The starting design is a 68-residue helical minibinder set against an ArsR family transcriptional regulator from Gryllotalpicola reticulitermitis, or possibly one domain of that protein.

Target sequence: MTVTEQSDVVPEAVGRFKDAISADSRLLVLLRLLRQPQTFPQLVAALDVSPAGCRQALDALEKAGYITPDAPGSGLRKRPNTVFCVVRGAIAADLGELVRAFAS

Starting design: SEPFTEEEEKEILNSAEEGAIQIVKAKISKKKIRFQLKIAKIMLEMFEKPKHRERVKKLIKLFEEKLQ

All structures and binding changes described here are predictions from a computational model, and none is an experimental observation.

The binder's second helix supplies most of the interface, lying along a largely nonpolar face of the target's helices. Binder F35, I39, I42, M43 and M46 cover a patch that includes target F17, I21, L27, L30, L34, I91, A92, L95 and L98. On the same helix, K38 hydrogen-bonds to the backbone of target I21, and E45 forms a salt bridge with target R35. Binder F4, in the opening loop, rests on target A92 and L95, while I12, in the first helix, meets target G96 and V99.

Each candidate is compared with the parent sequence, the best design up to that point.

## Candidate 1: E11Q

Relative to the parent sequence, is the E11Q variant predicted to bind more tightly or more loosely?

Result: Neither; predicted affinity is about the same, and the parent stays. Binder position 11, in the first helix, makes no lasting target contact as glutamate or glutamine, so removing the charge appears to cost little here.

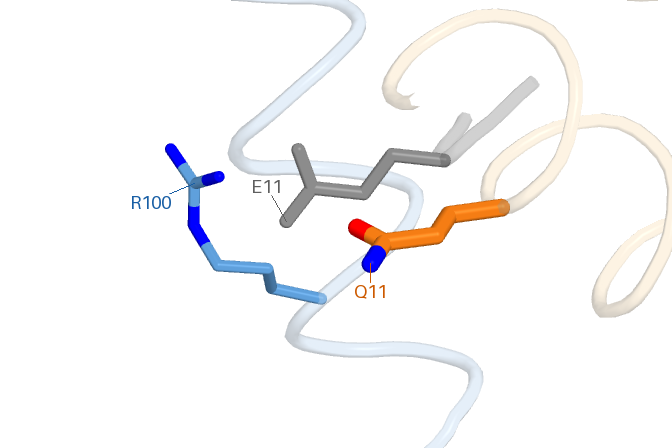
E11Q near target R100, with the old side chain in gray, the new one in orange and target residues in blue. Dashes in these pictures mark polar contacts in a single prediction; the discussion ignores those that don't recur across predictions.

## Candidate 2: E45L

What consequence does E45L have for modelled binding?

Result: Essentially none, and the mutation is not kept. Leucine gives up the salt bridge with target R35 but still lies against target L34 and R35. It also reaches target L31, and its backbone hydrogen-bonds to target R88. These additions may offset the lost charge pair.

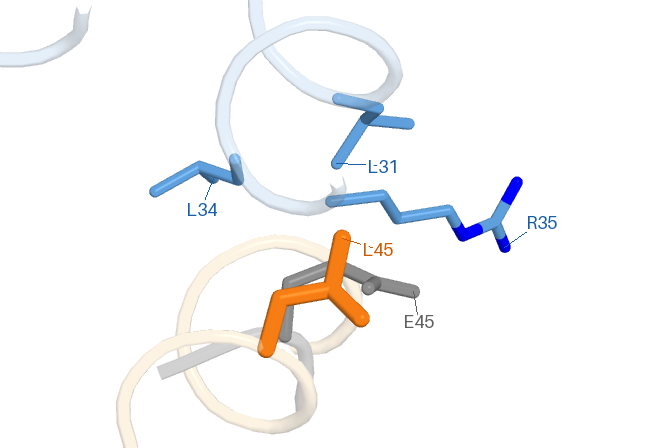
E45L beside target L31, L34 and R35.

## Candidate 3: A16Q and M46R

Is the predicted effect of A16Q with M46R positive, negative or null?

Result: Strongly negative, so both are discarded. The model can no longer place the binder reliably. In the parent, binder A16 only grazes target V99, whereas M46 nestles against target L34, I91 and A92. Putting a charge into that nonpolar patch is a plausible cause, although the larger residue at 16 may contribute.

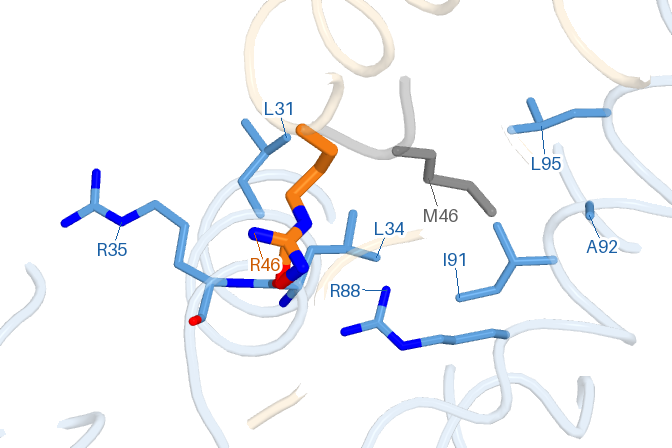
M46R among target L34, R88, I91, A92 and their neighbours.

## Candidate 4: K38R

Gain, loss or no change in predicted binding from K38R?

Result: Gain, and R38 enters the parent sequence. Lysine hydrogen-bonds to the backbone of target I21 and leans on target I21 and L27. Arginine keeps that bond and the L27 contact, while adding a hydrogen bond to the backbone of target S22 and a salt bridge with target D24. Its broad guanidinium group can serve several acceptors at once, which probably suits this polar edge of the site.

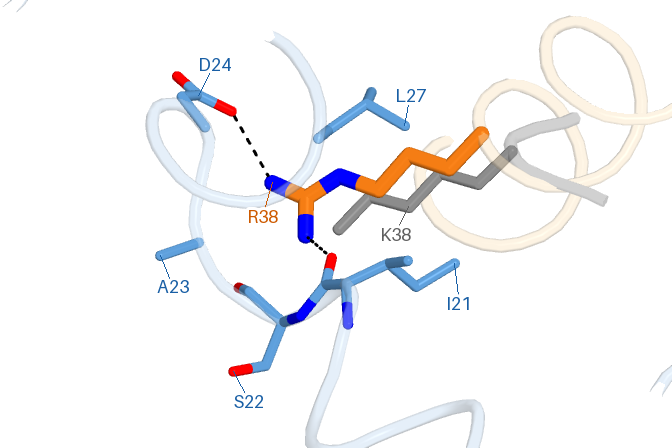
K38R beside target I21, S22, A23, D24 and L27.

## Candidate 5: A26N and R38K

Is the binder improved, in the model, by A26N with R38K?

Result: It appears not; predicted binding worsens, and the parent stays. Binder position 26 has no stable target contact in either form. Restoring lysine at 38 removes the links to target S22 and D24, and new contacts from binder I23 and K32 to target F102 do not make up the difference. Given candidate 4, losing arginine is the likely cause.

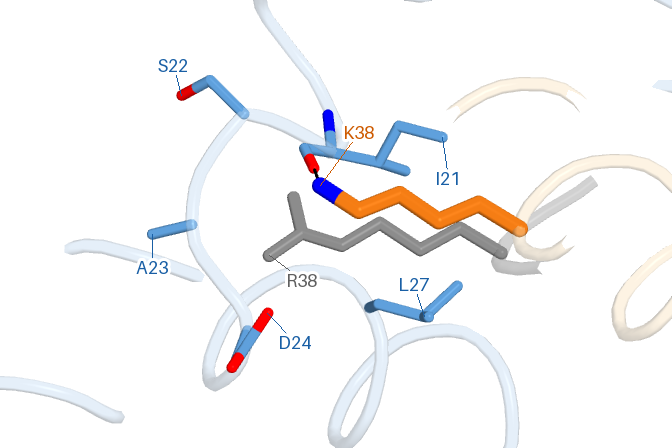
R38K with target I21, S22, D24 and nearby residues.

## Candidate 6: I12V and I42L

Should I12V with I42L be considered a predicted gain-of-binding variant?

Result: No, it is predicted to lose binding and is set aside. Binder V12 touches target V99, as isoleucine does. Binder L42 keeps the contacts with target F17, I21, L27 and L30 and adds L31. The contacts do not explain the loss, and neither mutation can be singled out.

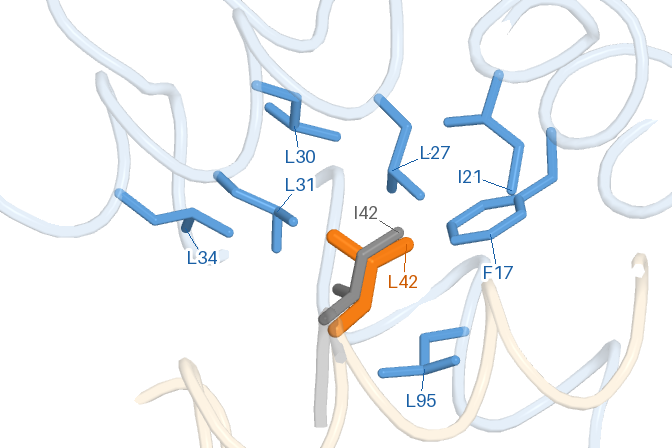
I42L among target F17, I21, L27, L30, L31 and their neighbours.

## Candidate 7: S15A and K51E

With S15A and K51E, is the design expected to bind more tightly or more loosely than the parent?

Result: Neither; predicted affinity roughly matches, and neither mutation is retained. Like serine, alanine at binder position 15 merely brushes target V99 and A103. Position 51, in the third helix, has no persistent target contact with either charge. The interface is therefore much as before.

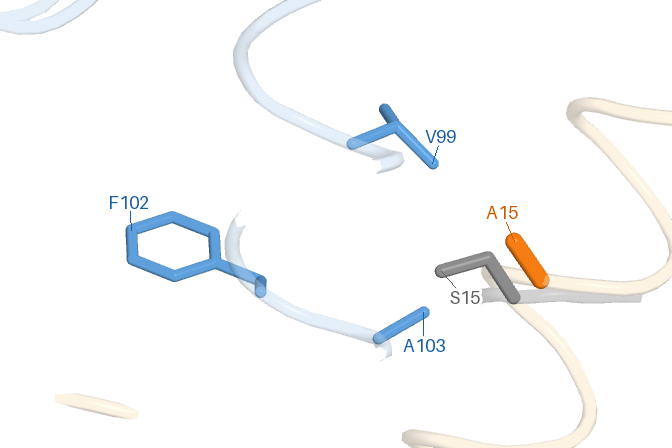
S15A facing target V99, F102 and A103.

## Candidate 8: Q22L and M46Y

What do Q22L and M46Y together do to predicted binding?

Result: It becomes much weaker, and both are dropped. No dependable bound arrangement emerges. Binder Q22 has no regular target contact in the parent, so suspicion falls on position 46, where a rigid ring with a polar hydroxyl may fit poorly against target L34, I91 and A92. The paired change leaves this unproven.

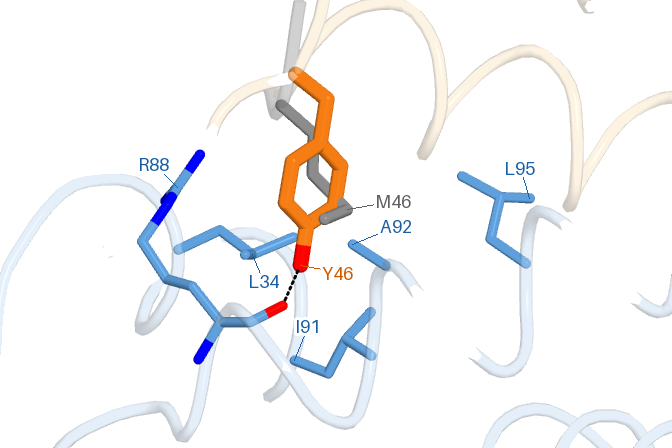
M46Y beside target L34, R88, I91, A92 and L95.

## Candidate 9: S15I

Is the effect of S15I on computed affinity positive, negative or null?

Result: Positive, and I15 joins the parent sequence. Isoleucine sits firmly against target V99 and A103, which serine hardly reaches. Since alanine also falls short, nonpolar bulk seems to be what helps. Elsewhere, binder E11 gains a salt bridge with target R100, which may contribute, and binder M46 loses contact with target L34.

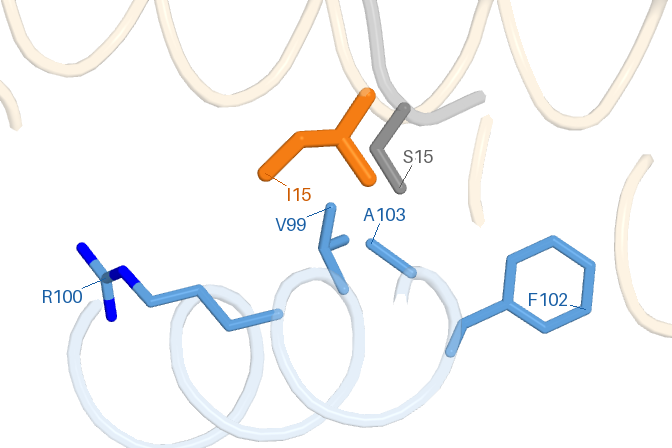
S15I against target V99, R100, F102 and A103.

## Candidate 10: P3A and F4Y

Does the model give a gain, a loss or no change for P3A with F4Y?

Result: A gain, and both carry forward. In the binder's opening loop, proline rests against target R88, while alanine only skims target R88 and A92. Tyrosine keeps phenylalanine's contacts with target A92 and L95 and adds hydrogen bonds to the backbone of target A92 and G96. Those bonds could help, but so could a more flexible loop.

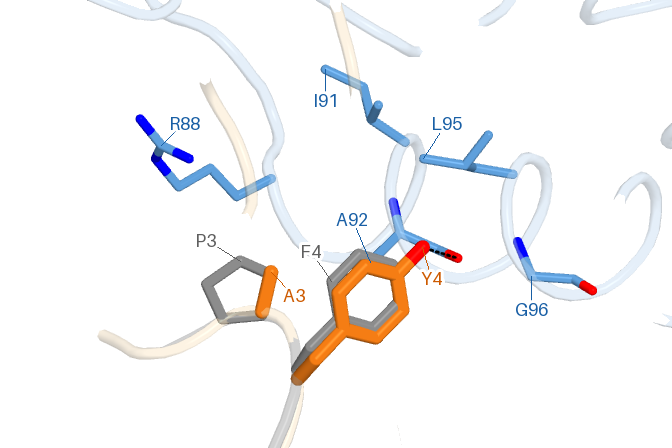
P3A and F4Y near target R88, A92, L95 and G96.

## Candidate 11: K41L and E45Q

Do K41L and E45Q improve modelled binding?

Result: It appears not; little changes, and the parent stands. Binder L41 meets target L31 just as lysine does. Q45 keeps its contact with target L34 and its backbone bond to target R88 but loses target R35. Binder R38 also releases target S22, and binder I42 leaves target L30. As in candidate 2, the R35 salt bridge seems dispensable.

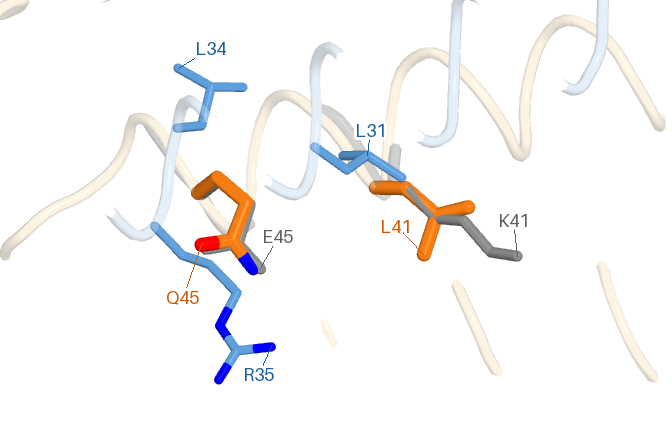
K41L and E45Q beside target L31, L34 and R35.

## Candidate 12: I39V and I42V

Should I39V with I42V count as a gain-of-binding variant in the model?

Result: Yes, it gains predicted binding, and both valines are adopted. Binder position 39 goes from touching target F17, L95 and L98 to touching L98 alone. Position 42 keeps target F17 but gives up I21, L27 and L30. These thinner contacts do not account for the gain. Smaller side chains may let the helix settle more comfortably, though neither is tested separately.

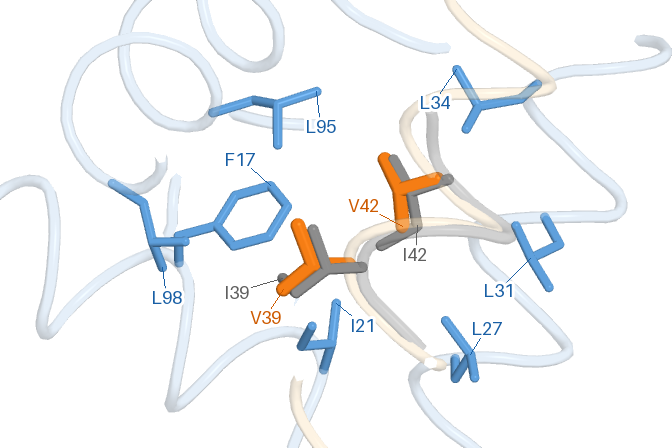
I39V and I42V facing target F17, I21, L27, L95 and L98.

## Candidate 13: M46E

Is the M46E variant predicted to be a tighter or a looser binder than the parent?

Result: Much looser, and methionine stays. Glutamate abandons target I91 and A92 and makes only glancing contact with target R35, while binder R38 loses its bond to target S22. This lone mutation shows that position 46 matters to the prediction, probably because burying a carboxylate among nonpolar residues is costly.

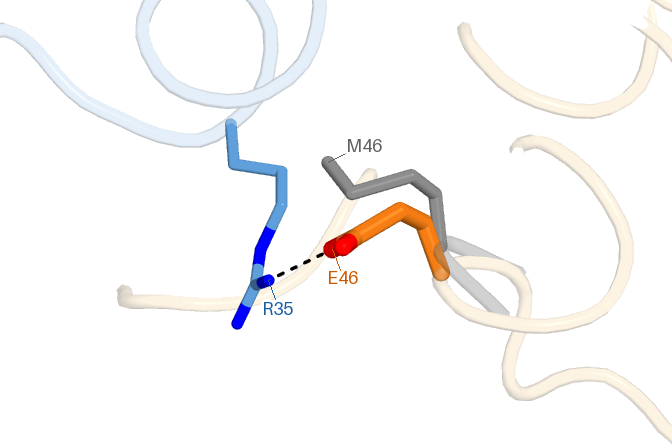
M46E near target R35, with the old binder laid onto the new pose.

## Candidate 14: Y4F, I12L, G19E and Q36H

What consequence do Y4F, I12L, G19E and Q36H have for predicted binding?

Result: It becomes stronger, and all four pass into the parent sequence. Binder F4 gives up tyrosine's remaining hydrogen bond, to target A92, but touches target L95 as well as A92. L12 extends from target V99 to G96 and R100. E19 lies against target F102, which glycine scarcely reaches, and H36 keeps glutamine's contact with that ring.

Binder M46 also regains target L34, while binder E45 loses its backbone bond to target R88. Broader coverage by the first helix may explain the gain, but no single mutation can take the credit.

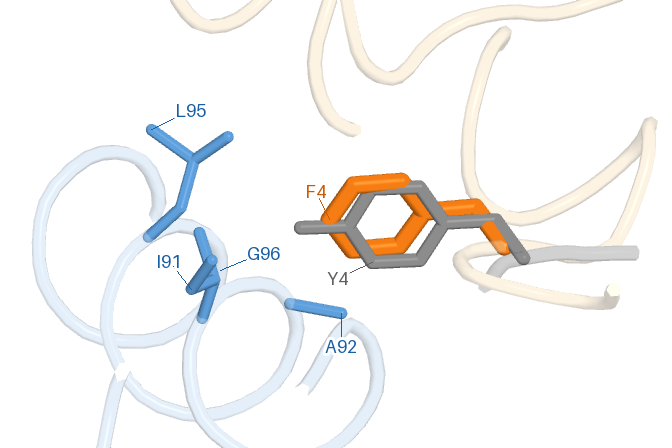
Y4F beside target I91, A92, L95 and G96.

## Candidate 15: M46L

Is the modelled effect of M46L positive, negative or null?

Result: About null, so M46 remains. Leucine preserves the contacts with target L34, I91 and A92. It trades target L95 for R88, to which its backbone also hydrogen-bonds. Alongside the arginine, tyrosine and glutamate variants, this suggests that the site suits a medium-sized nonpolar side chain.

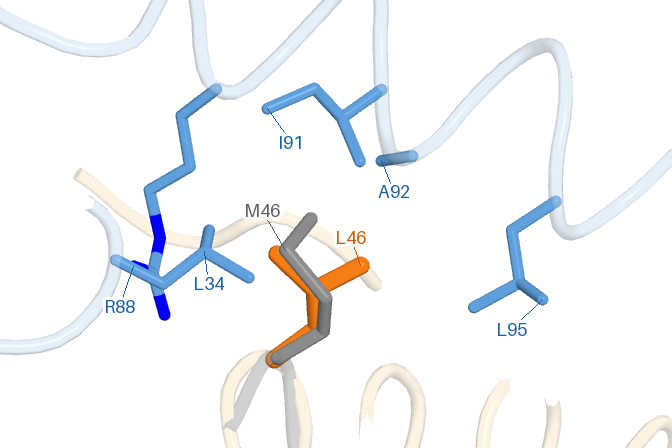
M46L among target L34, R88, I91, A92 and L95.

## Candidate 16: L12I, I15S, V42A and E45K

Gain, loss or no change in expected binding from L12I, I15S, V42A and E45K?

Result: A large loss, and none is kept. The model finds no trustworthy placement, so the explanation rests on the parent's contacts. Binder L12 and I15 both cover target V99 and R100, and I15S undoes an earlier gain. V42A shortens the side chain touching target F17, and E45K puts a positive charge beside target R35. Any combination could be responsible.

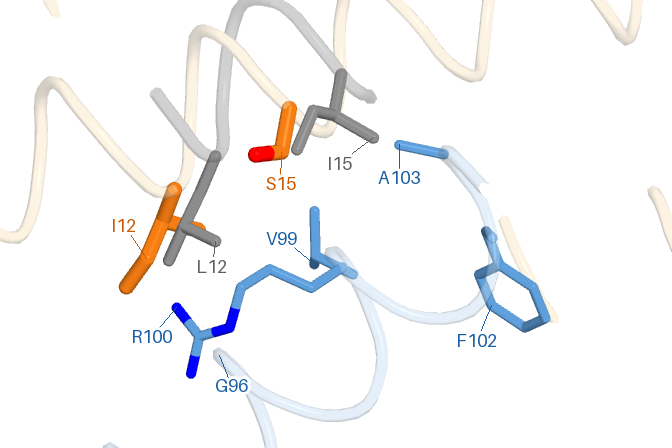
L12I and I15S facing target G96, V99, R100, F102 and A103.

## The best design

Candidate 14 is the best overall, with a confidently modelled interface and far better predicted binding than the start. Its net mutations are P3A, I12L, S15I, G19E, Q36H, K38R, I39V and I42V.

Final sequence: SEAFTEEEEKELLNIAEEEAIQIVKAKISKKKIRFHLRVAKVMLEMFEKPKHRERVKKLIKLFEEKLQ

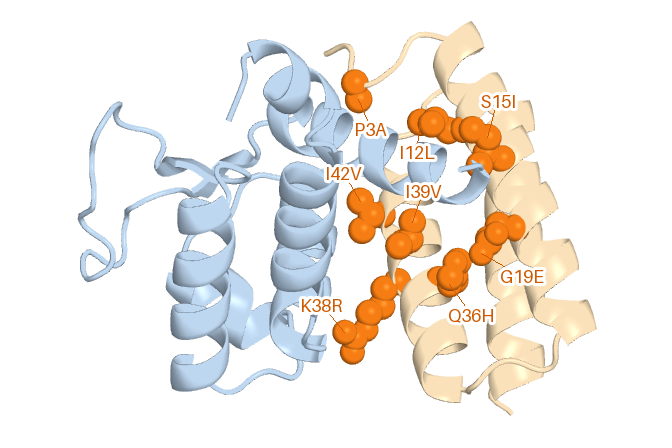
The whole final complex, with the target in pale blue, the binder in pale orange and side chains that differ from the start as orange spheres.

## What this target wants

The predictions favor a nonpolar second-helix face with carefully sized side chains. Binder position 46 suits methionine or leucine against target L34, I91 and A92. Valines at binder 39 and 42 do well together against target L98 and F17, flanked by binder F35 and M43, which are never varied. At the polar edge, arginine is preferred to lysine at binder 38, where it reaches target D24 and the backbone of target I21 and S22.

On the first helix, the predictions favor isoleucine over serine or alanine at binder 15, covering target V99 and A103. Binder L12 beside target V99, and binder E19 and H36 against target F102, have support only as a group. Both phenylalanine and tyrosine serve at binder 4, next to target A92, and binder 45 tolerates leucine or glutamine in place of glutamate.

The predictions argue most clearly against charge at binder 46, with tyrosine there also suspect. They likewise disfavor pairing V12 with L42, and combining smaller residues at 15 and 42 with I12 and K45. Extra contacts alone do not ensure better predicted binding on this surface.